The starting design was a nanobody of 113 residues, paired with a PAS domain-containing protein from Roseobacteraceae. It had no well-defined resting place on that target. All structures here were predicted, and every effect on binding was judged from the modelled interface, not measured.

Target sequence: MIENTDLIEMRDLGFPAPERAAAMMSCTRDCVKLLSPEGLITYMSHNGRCAMEIDDLGAIVGRRWSEVWPSESTPLIEGAVTAACDGKMAHFIAECPTARQRLARWDVTVIGIAGQDGRLDEIMAVSRETLDPCRPLTIT

Starting nanobody: QVQLQESGGGLVQAGGSLRLSCAASGNELLLNLMGWYRQAPGKEREFVAAISRGGNANYADSVKGRFTISRDNAKNTVYLQMNSLKPEDTAVYYCASGIRIYWGQGTQVTVSS

This is the structural model for those sequences.
Amino acid sequence: MIENTDLIEMRDLGFPAPERAAAMMSCTRDCVKLLSPEGLITYMSHNGRCAMEIDDLGAIVGRRWSEVWPSESTPLIEGAVTAACDGKMAHFIAECPTARQRLARWDVTVIGIAGQDGRLDEIMAVSRETLDPCRPLTIT
Amino acid sequence: QVQLQESGGGLVQAGGSLRLSCAASGNELLLNLMGWYRQAPGKEREFVAAISRGGNANYADSVKGRFTISRDNAKNTVYLQMNSLKPEDTAVYYCASGIRIYWGQGTQVTVSS
Repeated sequence: MIENTDLIEMRDLGFPAPERAAAMMSCTRDCVKLLSPEGLITYMSHNGRCAMEIDDLGAIVGRRWSEVWPSESTPLIEGAVTAACDGKMAHFIAECPTARQRLARWDVTVIGIAGQDGRLDEIMAVSRETLDPCRPLTIT
Repeated sequence: QVQLQESGGGLVQAGGSLRLSCAASGNELLLNLMGWYRQAPGKEREFVAAISRGGNANYADSVKGRFTISRDNAKNTVYLQMNSLKPEDTAVYYCASGIRIYWGQGTQVTVSS
């Protein structure tokens, strides 16, 4: 039986009950990132790493998400993280090169994931490469 | 499961230094990202620093340049070297593992003026 790479990695990283999340991540080519509430990358899906041309999950875990984008995008990324921390959904389209410096544009949705006590446990960011025009941060 | 035990807190004068330790036991595979948070009386718990097994370290703006996080992967222990301490650093400091899933009991740091 072929094992799911995201399931293996999420188990190794200590995510609780990762089976459903790993299955969902394997069904999409979109890059699925998990972030801590302060905006540090805690996981990136296998298919997302392929799309962003990242070879090693360990190289990105612990990095601040805004710091992997061009510096002019810092207010955009941090605004999206802040909105997610406030229980809102954020959306934007912006450019970020892949790890191998290929120019790419990403359609990004950002949401918070609350724990059982209603406090924010983590943030999810889902990115899809797109040819659509760049779009500023929209909060809903 | 993971158990986290903080140590090294205490009373120190402003400008002084302390080194906190967090010893982790249990399934070490759950310890890829470890960090420190703090909570002052009447305030929400806030992020201080985090470090991945690969050595990627990140800091809150309020502590950059004064605090250094490090880890010894062989001992499953994370350290926070706190220099140039200020009264506003007074808080209970918590070690955290994973995506804040496992927490220690906390260690008190008090910085007197």

Residues are numbered sequentially along each chain, not by an antibody scheme. Each variant was built on the incumbent, the best design up to that point.

The first variant combined L29Y and N32V in CDR1 with I101D in CDR3, none of whose original residues had a reliable partner. It was a weaker predicted hit than the incumbent. It too lacked a settled pose, so contacts could not explain the loss.

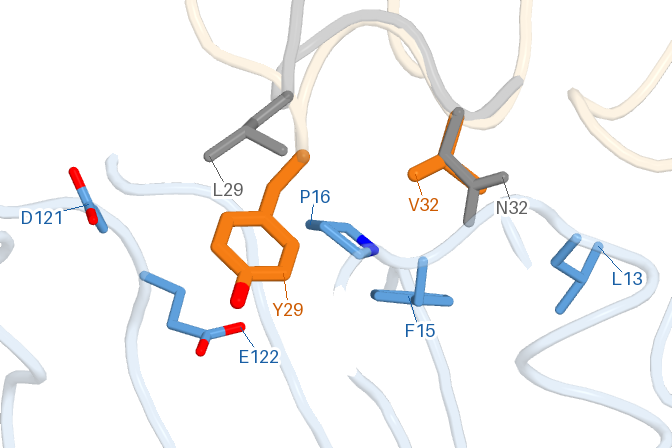
L29Y and N32V near target Leu13, Phe15 and Asp121, with the old binder overlaid on the new pose (old side chains gray, new ones orange, target residues blue). In every panel, a dashed line is a polar contact in that particular model; the description keeps to bonds found in a majority of the models.

N32Y, A50V and I99Y enlarged a residue in each CDR, again with no known contacts to lose. Together they appeared to impair predicted binding. The added bulk brought no dependable pose.

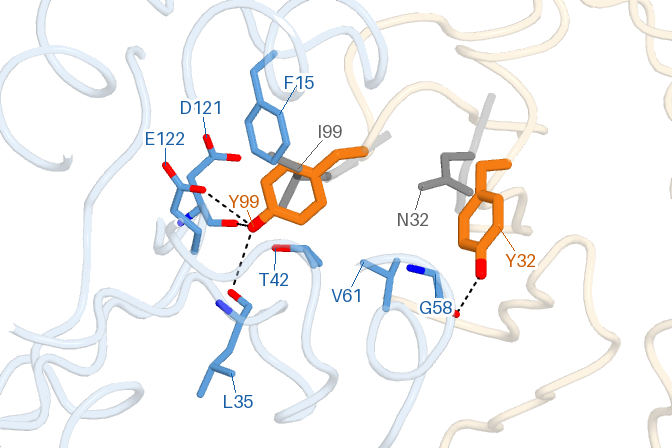
I99Y and N32Y with target Phe15, Thr42 and Val61.

L33R, S52F and N58E put charges and an aromatic ring at other unanchored positions. The computed call was weakened binding. The nanobody remained unplaced, leaving the cause unclear.

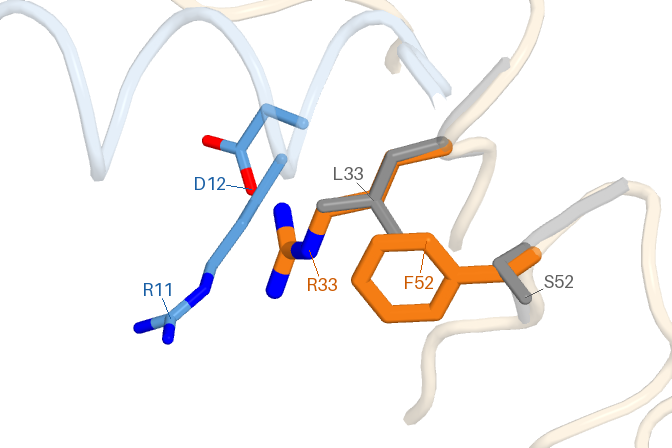
L33R and S52F near target Arg11 and Asp12, with the old binder overlaid on the new pose.

L30G, S52A and N58S shrank residues that likewise had no established partners. In their presence, predicted binding appeared enhanced, and this variant became the incumbent. A pose emerged: Gly30 grazed target Leu13 and Gly14, Ala52 lay against Val61, and Ser58 packed against Leu40 and hydrogen-bonded to the Gly62 backbone. Smaller side chains may have allowed a closer approach, though no single edit could be credited.

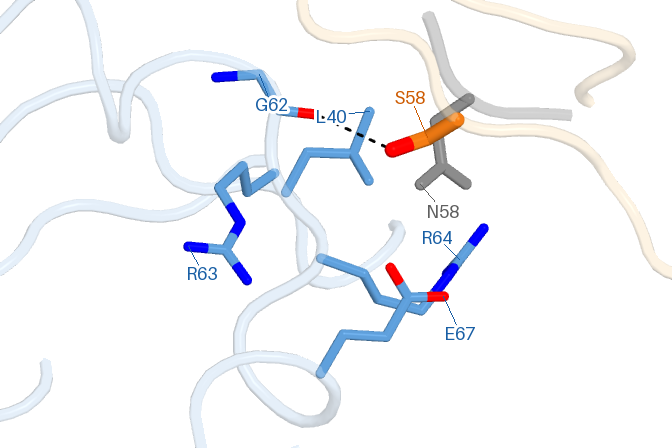
N58S with target Leu40, Gly62 and Arg64.

E28T, G54Q and R100Q came next. Glu28 and Gly54 had no lasting contacts, whereas Arg100 leaned on target Pro37 and formed a salt bridge with Glu38. Basically, the set pushed predicted binding sharply downward. The pose dissolved, plausibly for want of that bridge.

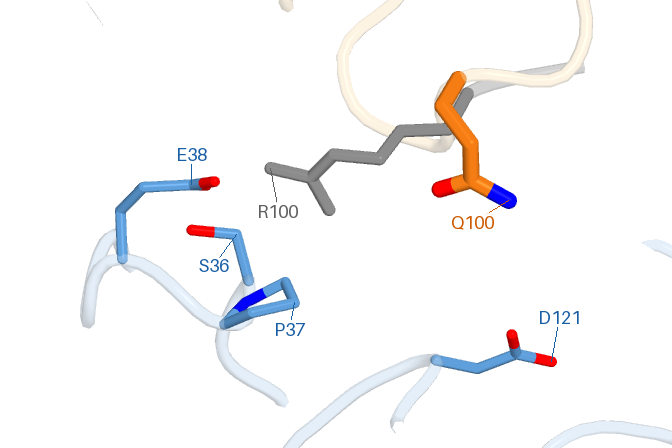
R100Q modelled on the earlier pose, beside target Pro37 and Glu38.

G30Y placed a large ring where glycine had only brushed target Leu13 and Gly14. The modelled effect was about neutral, and Gly30 stayed. Tyrosine lay against target Gly14, Phe15 and Pro16, a reminder that more contact need not mean a better design.

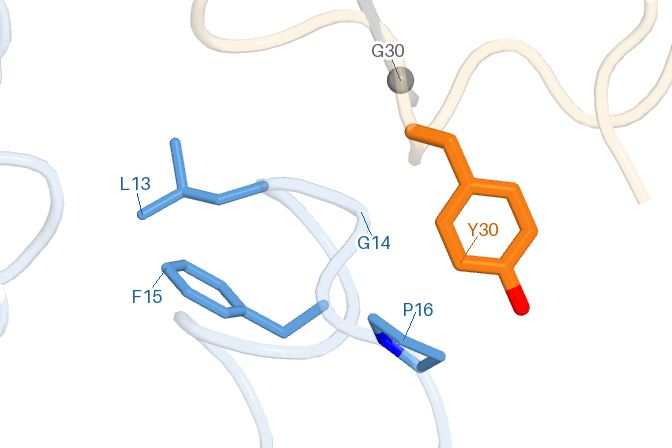
G30Y with target Leu13, Gly14, Phe15 and Pro16.

R100D reversed the charge of the residue paired with target Glu38. The binder carrying it was a far weaker predicted hit than the incumbent. No reliable pose survived, probably because an attraction to the glutamate had become a repulsion.

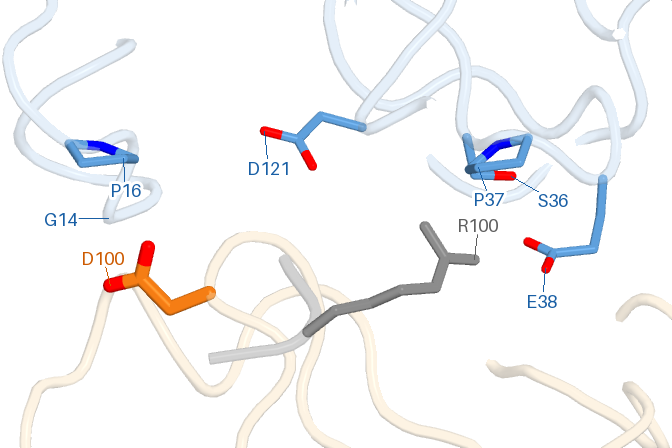
R100D modelled on the earlier pose, beside target Pro37, Glu38 and Asp121.

L29I reshaped a side chain that rested on target Asp12. It appeared to have little effect on predicted binding and was not kept. Isoleucine only skimmed target Gly14, suggesting that the original contact mattered little.

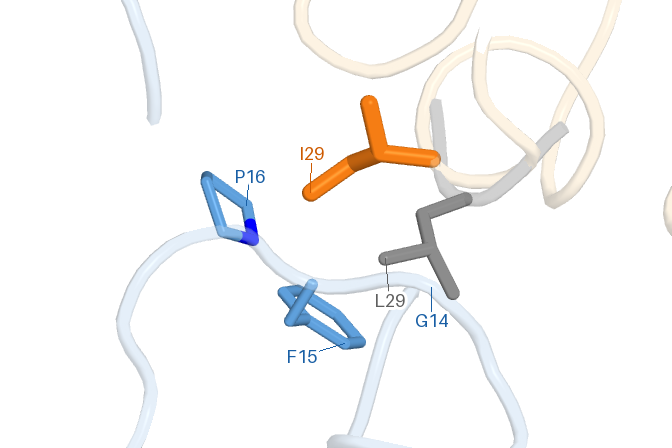
L29I near target Gly14, Phe15 and Pro16, with the old binder overlaid on the new pose.

Another variant joined A52F, N56L and I99Y. Ala52 had sat against target Val61, and Ile99 had grazed Gly14. Asn56 had hydrogen-bonded to the backbone of Ala59 and Val61 while packing against Gly62 and Arg63. Binding was called greatly weakened in the model, and the pose was lost. Leucine cannot make asparagine's side-chain hydrogen bonds, and the new rings may have crowded the interface.

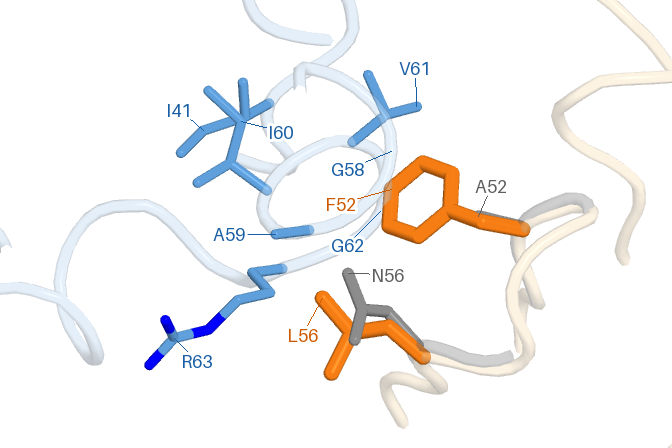
N56L and A52F modelled on the earlier pose, beside target Ala59, Val61 and Gly62.

L29F, G30A and A50P altered the contact with target Asp12 and the light touches on Leu13, Gly14 and Leu40, respectively. With them present, predicted binding appeared much diminished. The nanobody no longer settled. Since position 30 had tolerated tyrosine, the likelier suspects were the ring at 29 or the proline, which restricts the backbone and removes its hydrogen-bond donor.

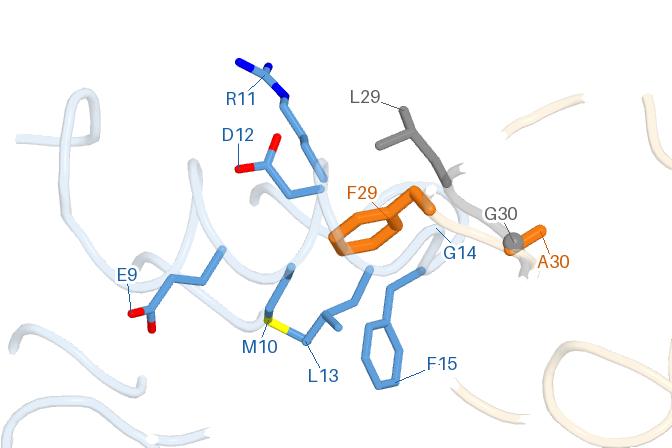
L29F and G30A modelled on the earlier pose, beside target Asp12, Leu13 and Gly14.

G54Q, Y59F and G98I replaced two glycines without steady partners and a tyrosine whose backbone hydrogen-bonded to target Arg64. Essentially, they pushed predicted binding strongly upward, giving a new incumbent. Gln54 met target Gly58, Ile98 brushed Ser36, and Phe59 kept the backbone bond, which needs no side-chain hydroxyl.

Elsewhere, the binder's Asn32 gained hydrogen bonds to the backbone of target Asp12 and Leu13, and Ile99 settled against Thr42, while Arg100 left Pro37 and Glu38. The gain may have come from this reseating of the loops. G54Q had also been in an earlier losing set, so its own share was uncertain.

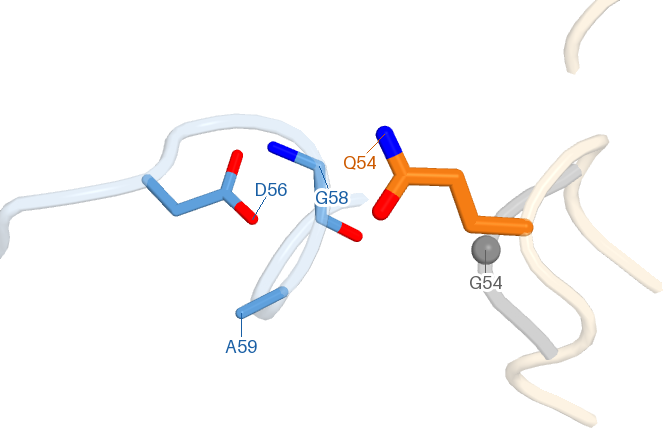
G54Q with target Asp56, Gly58 and Ala59.

N32S, S58K and R100S each changed a residue bonded to the target's backbone: Asn32 at Asp12 and Leu13, Ser58 at Gly62, and Arg100, now at Gly14. The computed verdict was strongly unfavorable. The pose vanished, perhaps because serine was too short to replace Asn32, or because lysine brought positive charge near target Arg64.

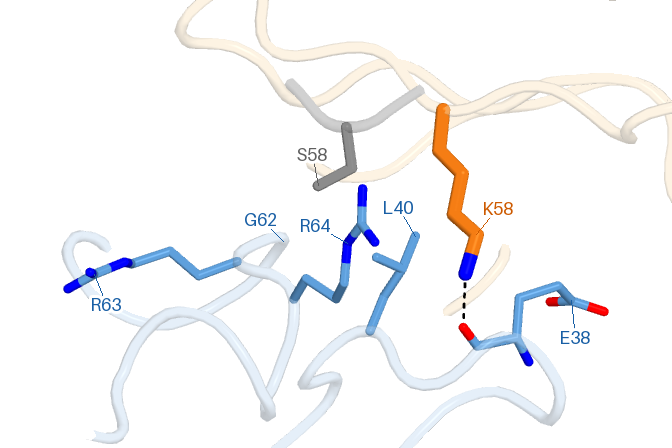
S58K with target Leu40, Gly62 and Arg64.

S58N restored the original residue where serine touched target Leu40 and bonded to Gly62. This binder was a comparable predicted hit, and Ser58 stayed. Asparagine kept the Leu40 contact and hydrogen-bonded to target Arg64 instead, so either small, neutral polar residue seemed to serve.

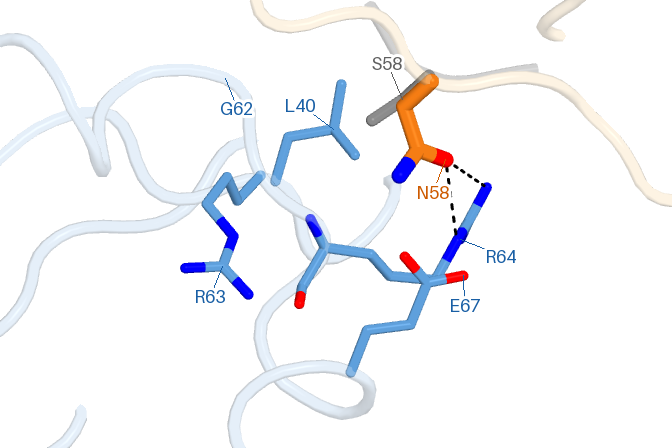
S58N with target Leu40, Gly62 and Arg64.

Q54K, S58D and I99V changed the residues lying against target Gly58, against Leu40 and Gly62, and against Phe15 and Thr42, respectively. They appeared to impair predicted binding severely. Asp58 formed a salt bridge with target Arg64, but the pose shifted, Lys54 made only glancing contact, and Val99 moved to Leu13. The binder's Asn27 and Leu29 gained contacts at target Asp12 and Leu13 as Asn32 lost its hold there. The new bridge and contacts apparently could not repay those losses.

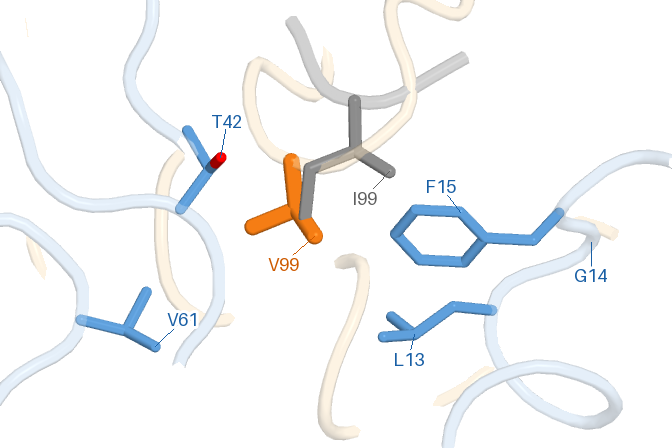
I99V with target Leu13, Phe15 and Thr42.

N32H, L33N and A52I replaced the asparagine bonded to target Asp12 and Leu13, a leucine against Gly62, and the alanine against Val61. The computed call was weaker binding than the incumbent's. His32 found no steady partner, although Asn33 bonded to the target's Leu13 backbone and Ile52 reached Gly58 as well as Val61. The pose moved, pulling the binder's framework residues Tyr37 and Phe47 from target Glu38 toward Gly62. Giving up the established anchors probably outweighed the new contacts.

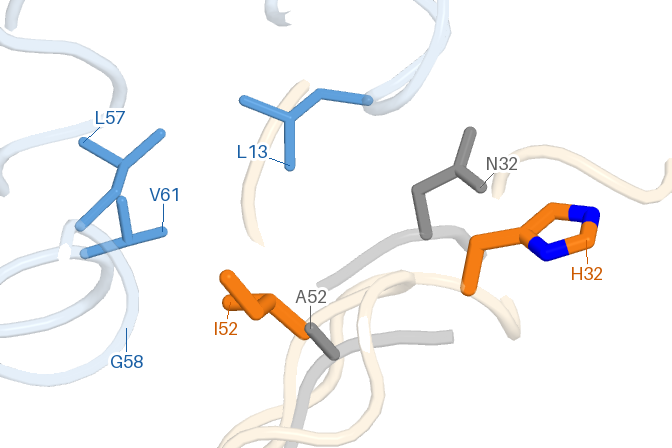
A52I and N32H near target Leu13, Gly58 and Val61, with the old binder overlaid on the new pose.

R100Q, now alone, replaced an arginine hydrogen-bonded to the target's Gly14 backbone. In its presence, predicted binding appeared enhanced, and the variant became the incumbent. Gln100 just touched target Gly14 and Pro16, while the binder's Leu33 gained contact with Val61. These small changes did not fully explain the gain. Unlike when this edit was first tried, however, there was no salt bridge to sacrifice.

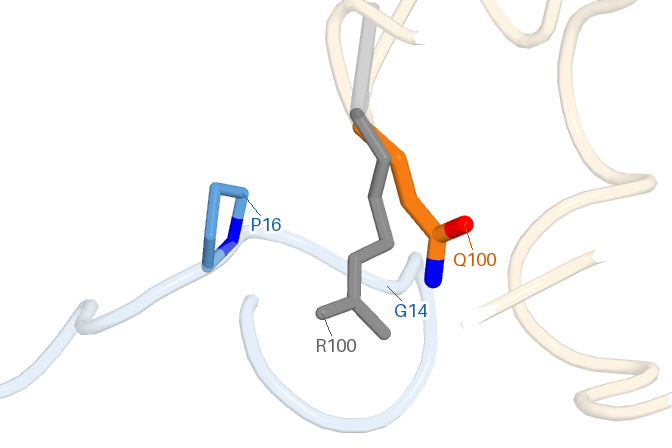
R100Q with target Gly14 and Pro16.

I101G removed a side chain that lay against target Asp121. Basically, it pushed predicted binding downward. Glycine had no steady contact, and although Gln100 bonded to the target's Gly14 backbone, Leu33 let go of Val61 and Gly62. The isoleucine may have braced CDR3 and, through it, the neighboring loop.

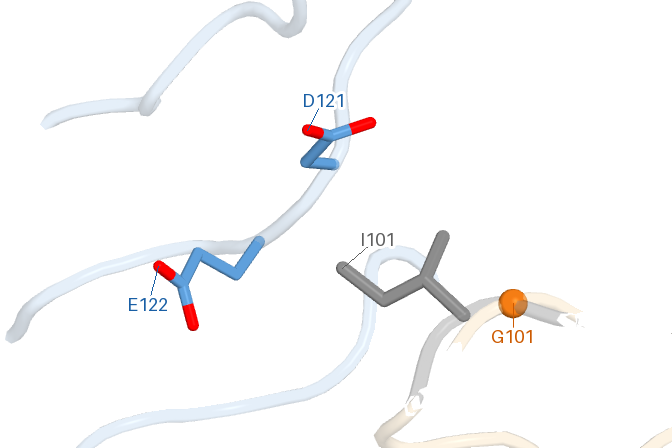
I101G with target Asp121 and Glu122.

L33I, I98T and I99L were tried together. Leu33 had rested on target Val61 and Gly62, Ile98 had skimmed Ser36, Glu38, Leu40 and Thr42, and Ile99 had packed against Leu13, Phe15 and Thr42. The modelled result was strongly unfavorable. Ile33 added contact with target Thr42, but Thr98 disengaged and Leu99 lost Leu13. The binder's Asn32 also lost its backbone bonds, and Ile101 left target Asp121. Even modest substitutions seemed able to disturb this closely fitted patch.

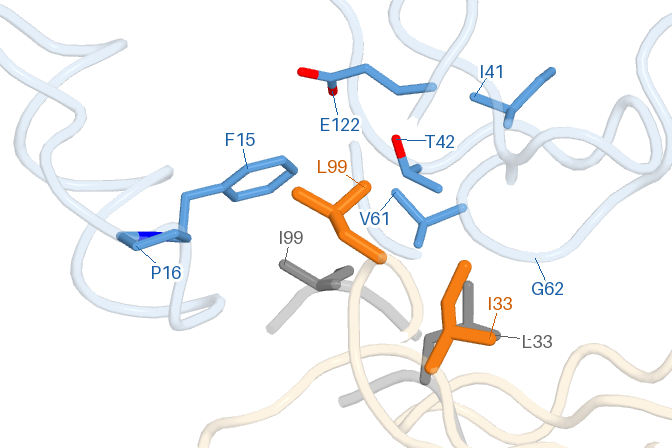
I99L and L33I with target Phe15, Thr42, Val61 and Gly62.

The best design overall carried L30G, S52A, G54Q, N58S, Y59F, G98I and R100Q. It had a confidently modelled interface and far better predicted binding than the start.

Final nanobody: QVQLQESGGGLVQAGGSLRLSCAASGNELGLNLMGWYRQAPGKEREFVAAIARQGNASFADSVKGRFTISRDNAKNTVYLQMNSLKPEDTAVYYCASIIQIYWGQGTQVTVSS

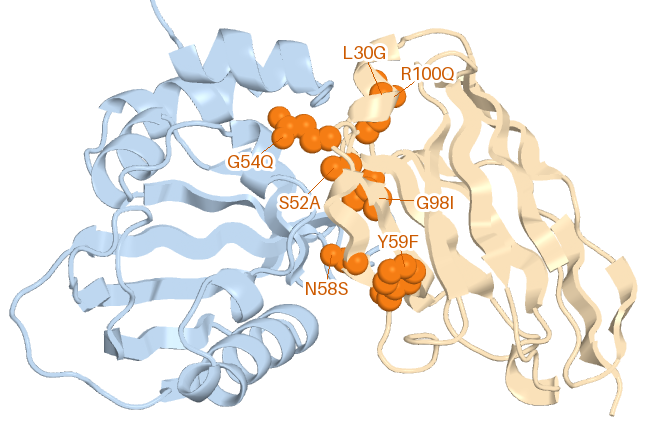
The final complex, with the target pale blue, the binder pale orange and side chains that differ from the start as orange spheres.

For this target, the predictions favor neutral polar side chains that reach exposed backbone: the binder's Asn32 at target Asp12 and Leu13, Asn56 at Gly58, Ala59 and Val61, and Ser58 at Gly62, with asparagine an acceptable alternative at 58. The binder's Gln54 adds a hydrogen bond to target Asp56, and the backbone of Phe59 bonds to Arg64.

They also favor well-fitted aliphatic residues, with Ile99 against target Leu13, Phe15 and Thr42, Leu33 against Val61 and Gly62, Ile101 against Asp121, and isoleucine at 98. In the framework, Tyr37 bonds to target Glu38 and Phe47 covers Glu38 and Leu40. Once the loops are seated this way, glutamine is preferred to arginine at binder position 100, while positions 29 and 30 showed some tolerance earlier on.

The predictions argue against glycine at binder position 101, and against aspartate at 100 while that position faces target Glu38. Less certainly, because these edits came in groups, they disfavor bulk at 52, charge at 58, proline at 50, and replacing Asn32, Asn56 or Ile99.